The starting design was a 69-residue minibinder directed at a DUF3108 domain-containing protein from Bacteroidota. All structures and outcomes described here were computed, with nothing measured in a laboratory.

Target: MKWLIIPLLIFPFMLSAQKEIKLKRRYLAKYEGTVPAYSMGSALEVVDVEETPITVTIGKRFIYTTIGDRKLQGTYKVMFEADKYYLLDATMTGQMVNERILVYKRGKRIARDGMYPQPLADLKKTRRRK

Starting design: SALERAFEIIEKFFQAFREAREKNPEIEIISEPEYYEGDDGDYYVYYYYFEDDDGNEYFMFLKRKAPNQ

A model of the two together, with the target as the first chain:
């Protein structure tokens, strides 16, 4: 049994409609943390990047990130939902490589794997005070 | 700033990769992580390399501290 009445002509259409996973509202928030220090280079130069503060604001369809003075914005899709997390794929304006973000269902935290190969940052949900 | 230069290194590498793949979609980045022990803790170094159809070689690396065991 199993596939009952899905003709070949309709398959791609129905599969596309089934892939939309939404991030639940309680995870739509601002998160803060630091990007660990790292060194990177090419054949021409080497740079040392100090530990840098980072924020990530996750909205319904948009995502906003600050890293030091650099501001990034984009959209995201939920690629996968597991028991303990969501995996997001974020397309940031001007970046050739998408970012990956784990949104943990517990602990009010996310892990951002930024524009690859930048180091992973752990962030915690902020509470507004001022 | 060092942050802006780091982004520039990454962006230039992937821009070159995108252009190379427009000519030859079979071009792939070879990525090889290496693990090193050091006095201040352990490090991962990630190497990224590809060659375009014109024979130009493109390379970048990233070095970061590994979690201590």
């Amino acid at each position: 049994m199993k596939w009952l009445i899905i003709p070949l002509l309709i398959f791609p259409f129905m599969l596309s409609a089934q892939k939309e996973i939404k991030l639940k509202r309680r995870y739509l928030a601002k998160y803060e943390g630091t990007v660990p220090a790292y060194s990177m280079g090419s054949a021409l130069e080497v740079v040392d990047v100090e530990e840098t503060p980072i924020t990530v604001t996750i909205g319904k369809r948009f995502i906003y990130t600050t890293i030091g003075d650099r501001k990034l914005q984009g959209t995201y899709k939920v690629m996968f939902e597991a028991d303990k997390y969501y995996l997001l794929d974020a397309t940031m304006t001007g970046q050739m490589v998408n970012e990956r973000i784990l949104v943990y269902k517990r602990g009010k935290r996310i892990a951002r794997d930024g524009m690859y190969p930048q180091p992973l940052a752990d962030l915690k949900k902020t509470r507004r005070r001022k | 700033s060092a942050l802006e230069r780091a982004f520039e290194i990454i962006e230039k590498f992937f821009q070159a990769f995108r252009e190379a793949r427009e000519k030859n979609p079979e071009i792939e980045i070879i990525s090889e992580p290496e693990y090193y022990e050091g006095d201040d803790g352990d490090y991962y170094v990630y190497y990224y390399y590809f060659e375009d159809d014109d024979g130009n070689e493109y390379f970048m690396f990233l070095k970061r501290k590994a979690p201590n065991q």

The binder met the target mainly through its first helix and third strand. The helix lay across a largely nonpolar surface that included target Tyr38, Met40, Met96 and Pro117. The strand ran alongside a target strand, with backbone hydrogen bonds from binder Phe61 to target Gly41 and from binder Lys63 to target Ser39. Each trial modified the current lead, initially this design, and was ranked against it.

## Trial 1: I10M

Binder Ile10, in the helix, packed against target Met40, Met115, Pro117 and Gln118. With methionine in its place, the design ranked about the same, and the lead was unchanged. Met10 retained only the two target methionines, suggesting that the other contacts were dispensable.

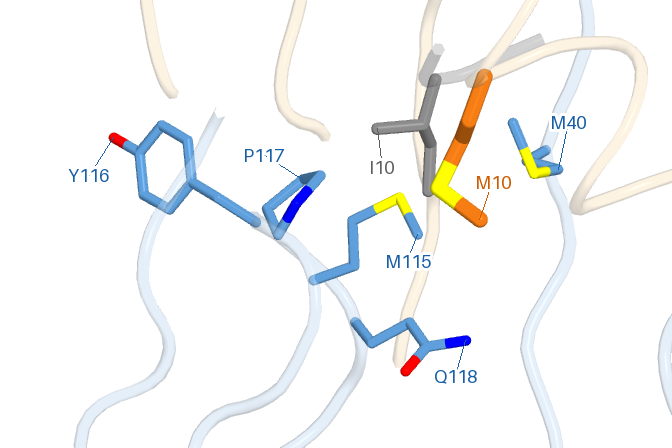
I10M near target Met40, Met115 and Pro117, with the old side chain gray, the new one orange and target residues blue. The close-ups each come from a single predicted structure, whose polar contacts are dashed; the text follows the consensus of the predictions, so the two can differ.

## Trial 2: I10F and E11I

This trial substituted Ile10 together with binder Glu11, which formed a salt bridge with target Arg70 and touched Met115. The pair ranked lower and was dropped. Phe10 lay against target Met40, Tyr116 and Pro117, while Ile11 made no lasting contact. Either the bulkier ring or the loss of Glu11's contacts could have been responsible.

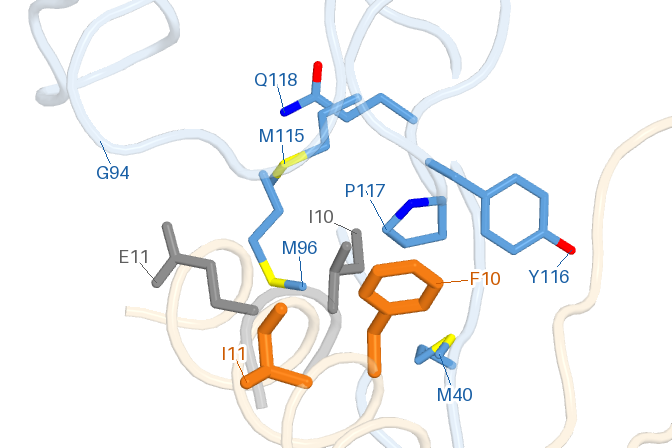
I10F and E11I among target Met40, Met115, Tyr116 and Pro117.

## Trial 3: I10H and F61L

Histidine replaced Ile10, and leucine replaced binder Phe61, whose ring rested on target Met40, Gly41 and Val46. The ranking hardly moved, so the lead stayed. His10 touched target Met40, Tyr116 and Pro117. Leu61 kept the backbone hydrogen bond but packed only on Gly41. One substitution may have masked the effect of the other.

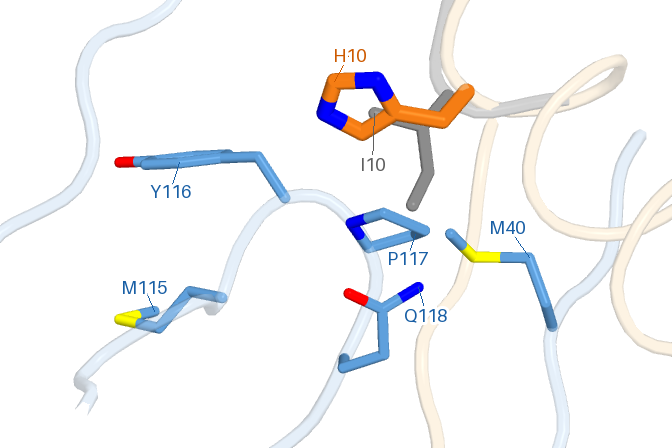
I10H beside target Met40, Tyr116 and Pro117.

## Trial 4: E11R and L62H

Glu11, the partner of target Arg70, was substituted along with binder Leu62, a strand residue contacting target Tyr38, Met40 and Pro117. This design ranked below the lead and was set aside. Arg11 found no stable partner, and His62 lost Tyr38. A positive charge near Arg70 and a polar ring on a nonpolar patch were both plausible costs.

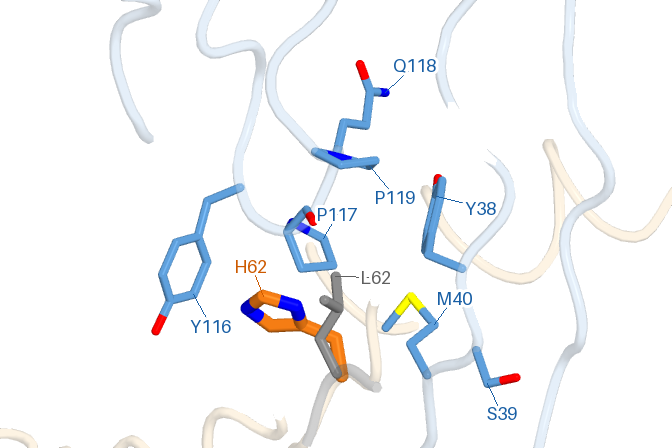
L62H near target Tyr38, Met40 and Pro117.

## Trial 5: L3M and A6W

Near the start of the helix, binder Leu3 touched target Ile67, and binder Ala6 sat against target Tyr38 and Met40. Substituting both gave a far lower ranking, and neither change was kept. The binder could not be placed reliably, so its contacts were uncertain. Tryptophan was probably too large for the space alanine had occupied, although Met3 may have contributed.

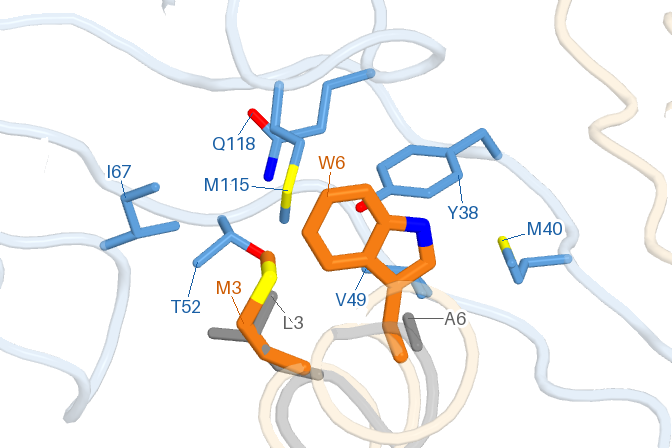
L3M and A6W with target Tyr38, Met40 and Ile67.

## Trial 6: F14Y

Binder Phe14, farther along the helix, lay on target Met96 and Val97. Tyrosine ranked level with it and was not adopted. Tyr14 kept Val97, lost Met96 and formed a hydrogen bond to the backbone of target Tyr116, apparently an even exchange.

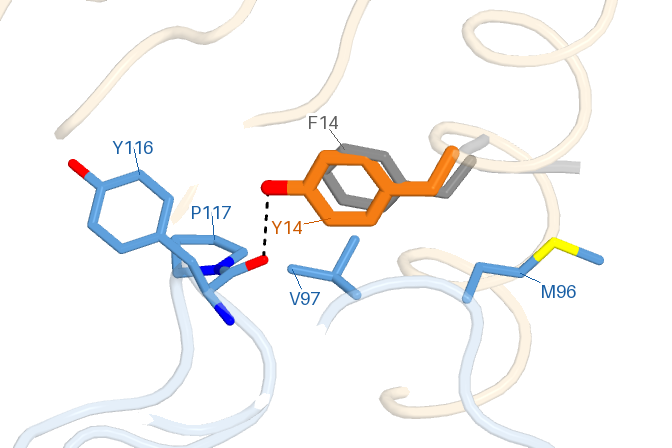
F14Y beside target Met96, Val97 and Tyr116.

## Trial 7: F7Y and F14P

Binder Phe7 packed against target Arg70, Met115 and Gln118. It became tyrosine, while Phe14, over target Met96 and Val97, became proline. The design ranked far lower and was discarded. No dependable model of the complex emerged. Proline was the likelier cause, since it lacks the backbone amide hydrogen needed within a helix.

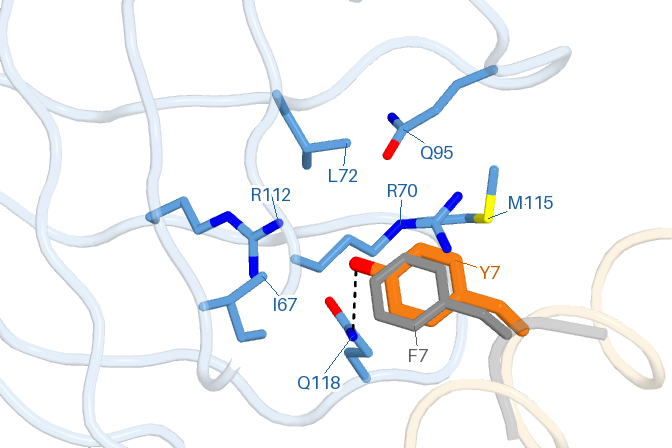
F7Y near target Arg70, Met115 and Gln118.

## Trial 8: R64Y

Binder Arg64, in the third strand, only grazed target Ala37, Tyr38, Pro119 and Leu120. With tyrosine there, the design ranked higher and became the current lead. Tyr64 packed on target Tyr38 and Pro119, and neighboring binder Leu62 gained target Gln118 and Pro119. A flat aromatic ring probably suited these tyrosine and proline surfaces better than a flexible, charged chain.

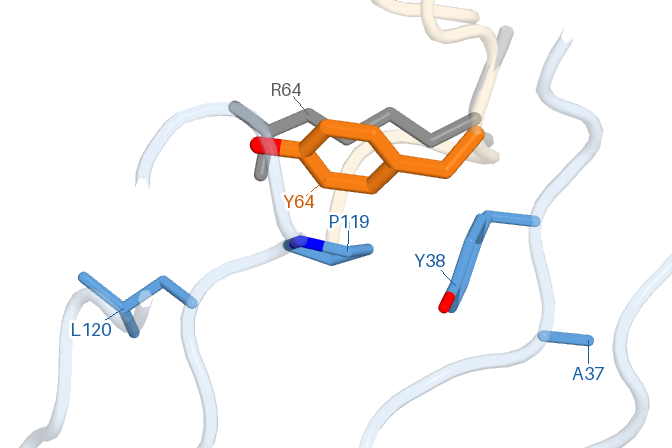
R64Y among target Ala37, Tyr38, Pro119 and Leu120.

## Trial 9: A6N and Y48K

In the current lead, binder Ala6 touched target Tyr38, and binder Tyr48, in the second strand, rested on target Tyr116 and Pro117. Substituting both produced a much lower ranking and left the lead in place. Asn6 hydrogen-bonded to target Tyr38 and Gln118, but binder Ala2 and Leu3 lost target Val49, and Lys48 lost Pro117. The new bonds may not have repaid the cost of placing polar groups against a nonpolar surface.

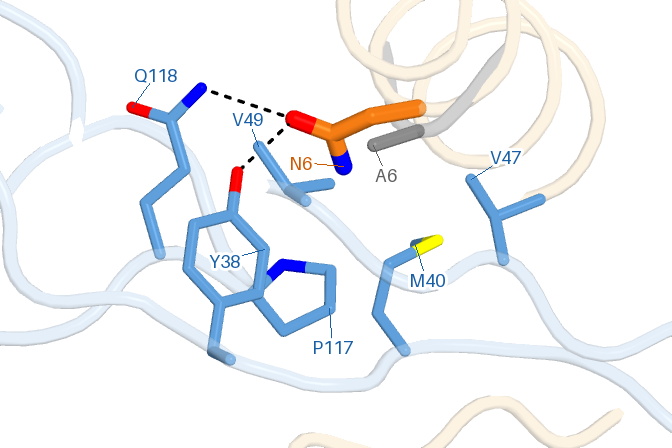
A6N near target Tyr38, Met40 and Gln118.

## Trial 10: A2G

Binder Ala2, at the tip of the helix, contacted target Val49. Glycine made no appreciable difference to the ranking, and alanine was retained. Gly2 merely brushed target Val47, Asp48 and Val49, so the methyl group seemed to contribute little.

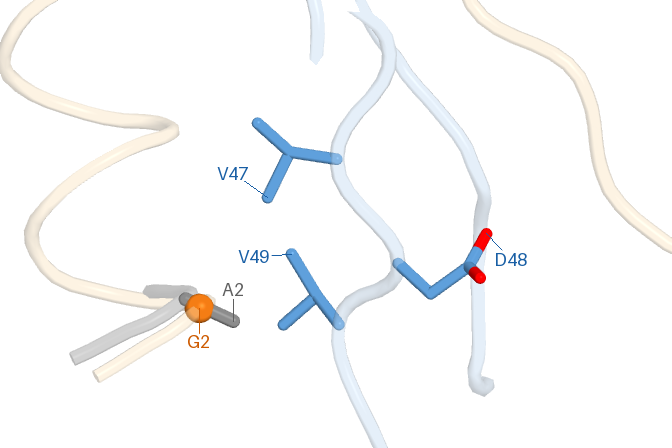
A2G beside target Val47, Asp48 and Val49.

## Trial 11: L62Q and K63E

Binder Leu62 now packed on target Tyr38, Pro117, Gln118 and Pro119, while binder Lys63 paired through its backbone with target Ser39. The double substitution ranked far below the lead and was rejected. Glu63 preserved the pairing. Gln62 hydrogen-bonded to the Pro117 backbone but packed on that residue alone. As with His62, lost nonpolar packing was a likely cost, though the charge reversal at position 63 could also have mattered.

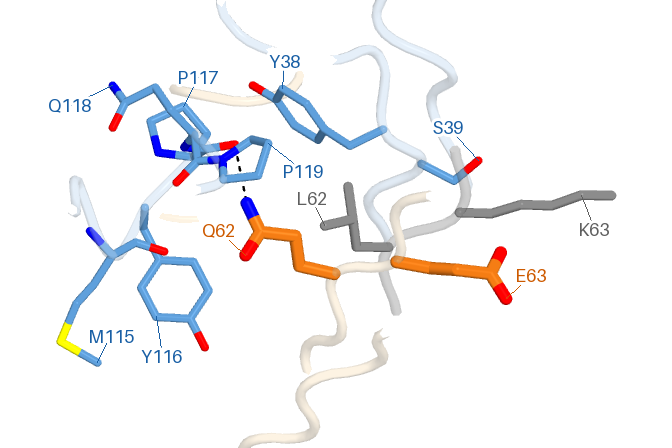
L62Q and K63E near target Tyr38, Ser39 and Pro117.

## Trial 12: F7Y and I10A

Binder Phe7 still touched target Arg70, Met115 and Gln118, and binder Ile10 touched target Met40, Met115 and Pro117. Together, tyrosine and alanine ranked higher, and both passed into the new lead. Tyr7 packed on Arg70 and Gln118 and hydrogen-bonded to the latter, while Ala10 made only glancing contact. Binder Leu3, Ala6 and Gln15 gained target Arg70, Met40 and Met96, respectively.

The new bond, a resettling of the helix around the smaller residue, or both may have helped. Binder Glu11 lost its salt bridge, which was therefore not essential. The result also strengthened the case against proline in trial 7.

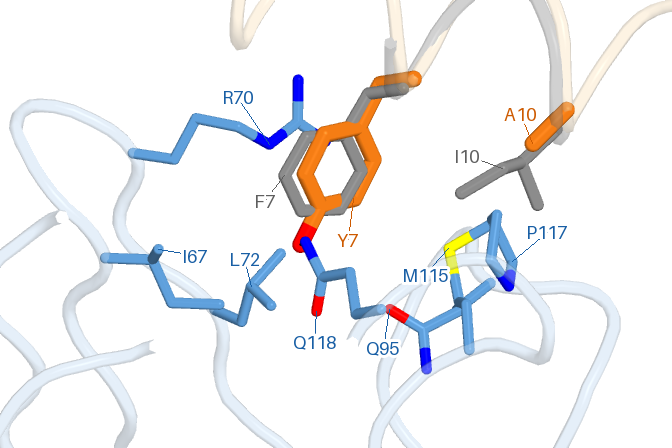
F7Y and I10A with target Arg70, Met115, Pro117 and Gln118.

## Trial 13: I9K and F61Y

Binder Ile9 lay on target Met40, Gly41 and Glu45, and binder Phe61 covered target Ser39, Met40, Gly41 and Val46. Lysine and tyrosine at these positions ranked lower and were not kept. Lys9 formed a salt bridge with Glu45, but binder Arg5 lost its own, and Tyr61 packed only on Gly41. Both new residues lost Met40, so the design had probably given up packing for little electrostatic return.

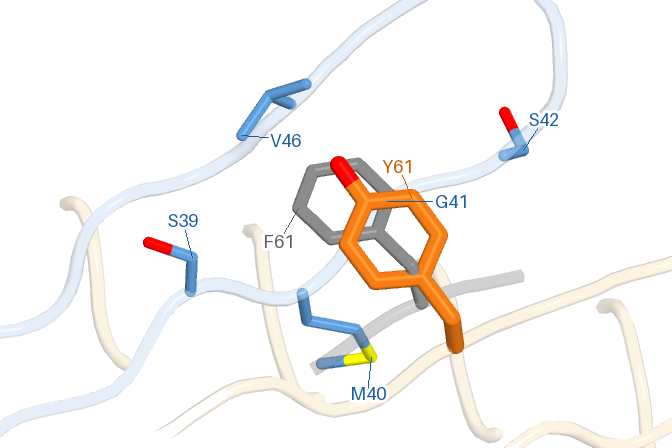
F61Y beside target Ser39, Met40, Gly41 and Val46.

## Trial 14: F61L

This time Phe61, spanning target Ser39 to Gly41 and Val46, was substituted alone. Leucine ranked lower, so phenylalanine stayed. Leu61 kept the backbone hydrogen bond but again packed only on Gly41. The broad ring apparently mattered in this lead. Leucine had been tolerated in trial 3, but in a different background that included His10.

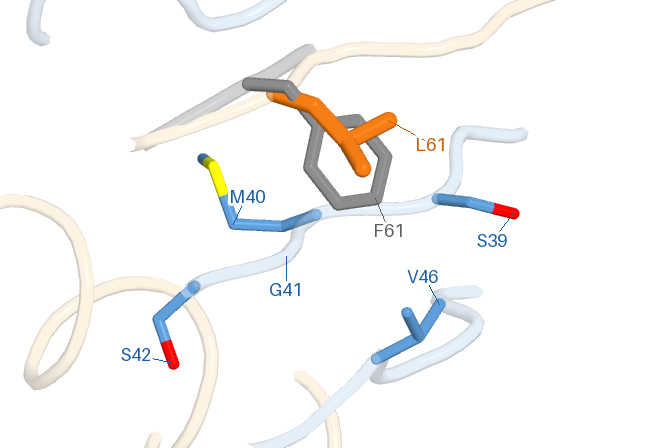
F61L near target Met40, Gly41 and Val46.

## Trial 15: N68P

Binder Asn68, in the C-terminal loop, had no persistent contact with the target. The proline variant ranked much like the lead and did not replace it. Pro68 also stayed clear of the interface, which likely explained the tolerance.

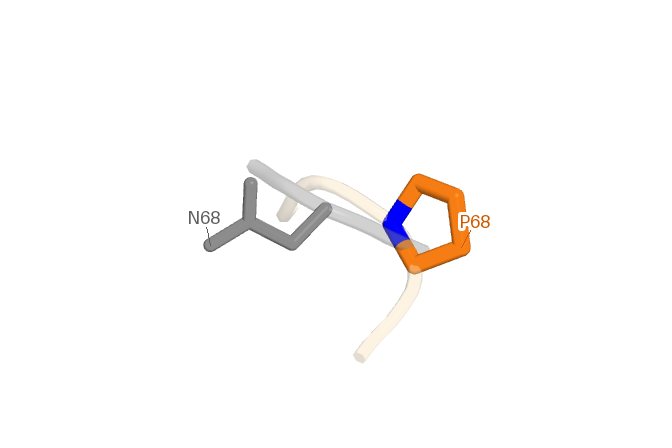
N68P, with no target residue close enough to be drawn.

## Trial 16: K12R and F61W

Binder Lys12, a helix residue without a regular target partner, became arginine, and Phe61, on the target strand around Gly41, became tryptophan. The ranking was essentially unchanged, and the lead stood. Trp61 preserved the phenylalanine's contacts and added packing and a hydrogen bond to the backbone at target Ser42. Arg12 formed a salt bridge with target Glu45, while binder Arg5 lost that bridge and binder Phe59 lost target Ala43. The gains and losses may have cancelled.

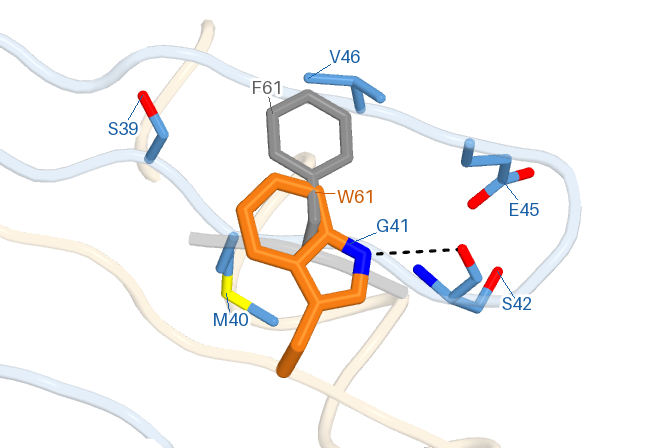
F61W along target Ser39, Met40, Gly41, Ser42 and Val46.

## Trial 17: F14Y and Q15R

Binder Phe14 now contacted target Met96, Val97 and Tyr116, and binder Gln15 touched Met96. Substituting both ranked neither higher nor lower, leaving the lead as it was. Both new residues packed on Met96, and Tyr14 also kept Val97 and hydrogen-bonded to the backbone of target Met115. Again, the added hydroxyl brought no evident advantage.

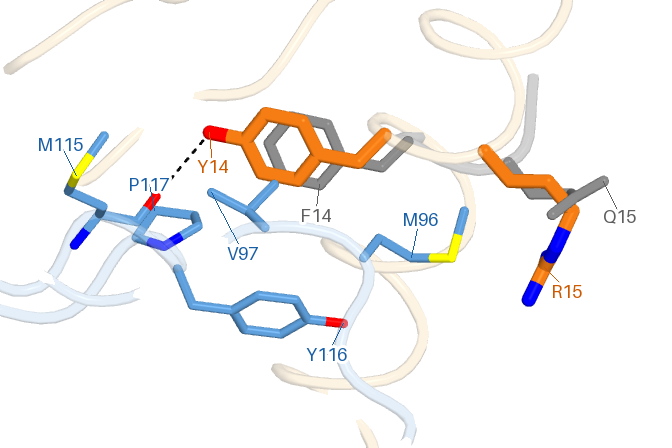
F14Y and Q15R near target Met96, Val97 and Met115.

## Trial 18: L3I and F14M

Binder Leu3 reached target Val49, Ile67 and Arg70, while Phe14 lay on target Met96, Val97 and Tyr116. Isoleucine and methionine ranked lower and were not carried forward. Ile3 kept Ile67 but exchanged its other partners for target Thr52, and Met14 touched the same residues as phenylalanine had. The altered branching at position 3 or the missing ring at position 14 could have accounted for the decline.

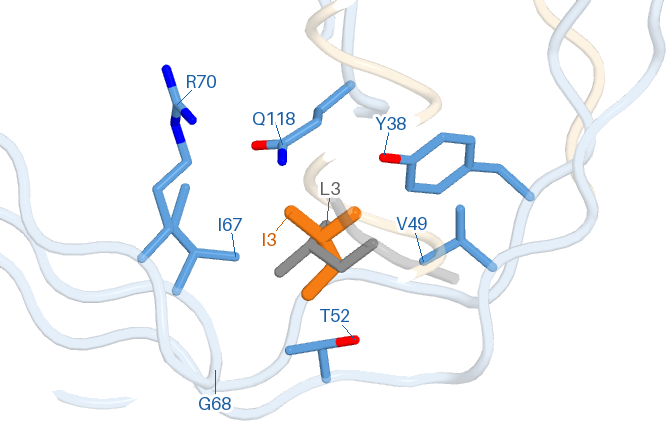
L3I among target Val49, Thr52, Ile67 and Arg70.

## The final design and the target's preferences

The best design was the lead from trial 12, carrying F7Y, I10A and R64Y. It ranked far higher than the starting design, and its interface was predicted with confidence.

Final design: SALERAYEIAEKFFQAFREAREKNPEIEIISEPEYYEGDDGDYYVYYYYFEDDDGNEYFMFLKYKAPNQ

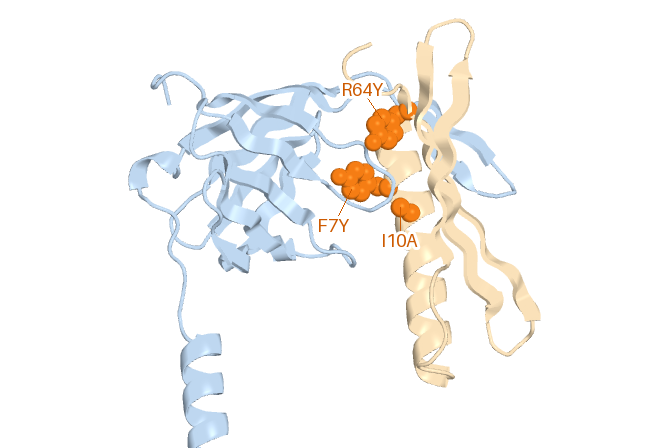
The whole final complex, with the target pale blue, the binder pale orange and the side chains that differ from the start as orange spheres.

The predictions favored a binder strand paired with target Ser39 and Gly41 and bearing broad, largely nonpolar side chains. Single substitutions gave the firmest evidence: tyrosine at binder position 64, against target Tyr38 and Pro119, and phenylalanine over leucine at position 61, against target Met40 and Val46. Tryptophan also appeared to fit at 61, and leucine at 62 seemed to suit the patch around target Tyr38 and Pro117.

On the binder helix, the models favored Tyr7, near target Gln118, in combination with a small Ala10. Paired substitutions also pointed, less firmly, to leucine at position 3, alanine at 6, a nonpolar residue at 9 and an aromatic ring at 14, over target Met96 and Val97. Binder positions 2 and 68 tolerated the changes tried.

The predictions argued against proline within the helix, bulk at position 6, and polar replacements at 6, 9, 48 or 62, although each was tested alongside another substitution. New hydrogen bonds and salt bridges did not reliably raise the ranking, especially where nonpolar packing was lost.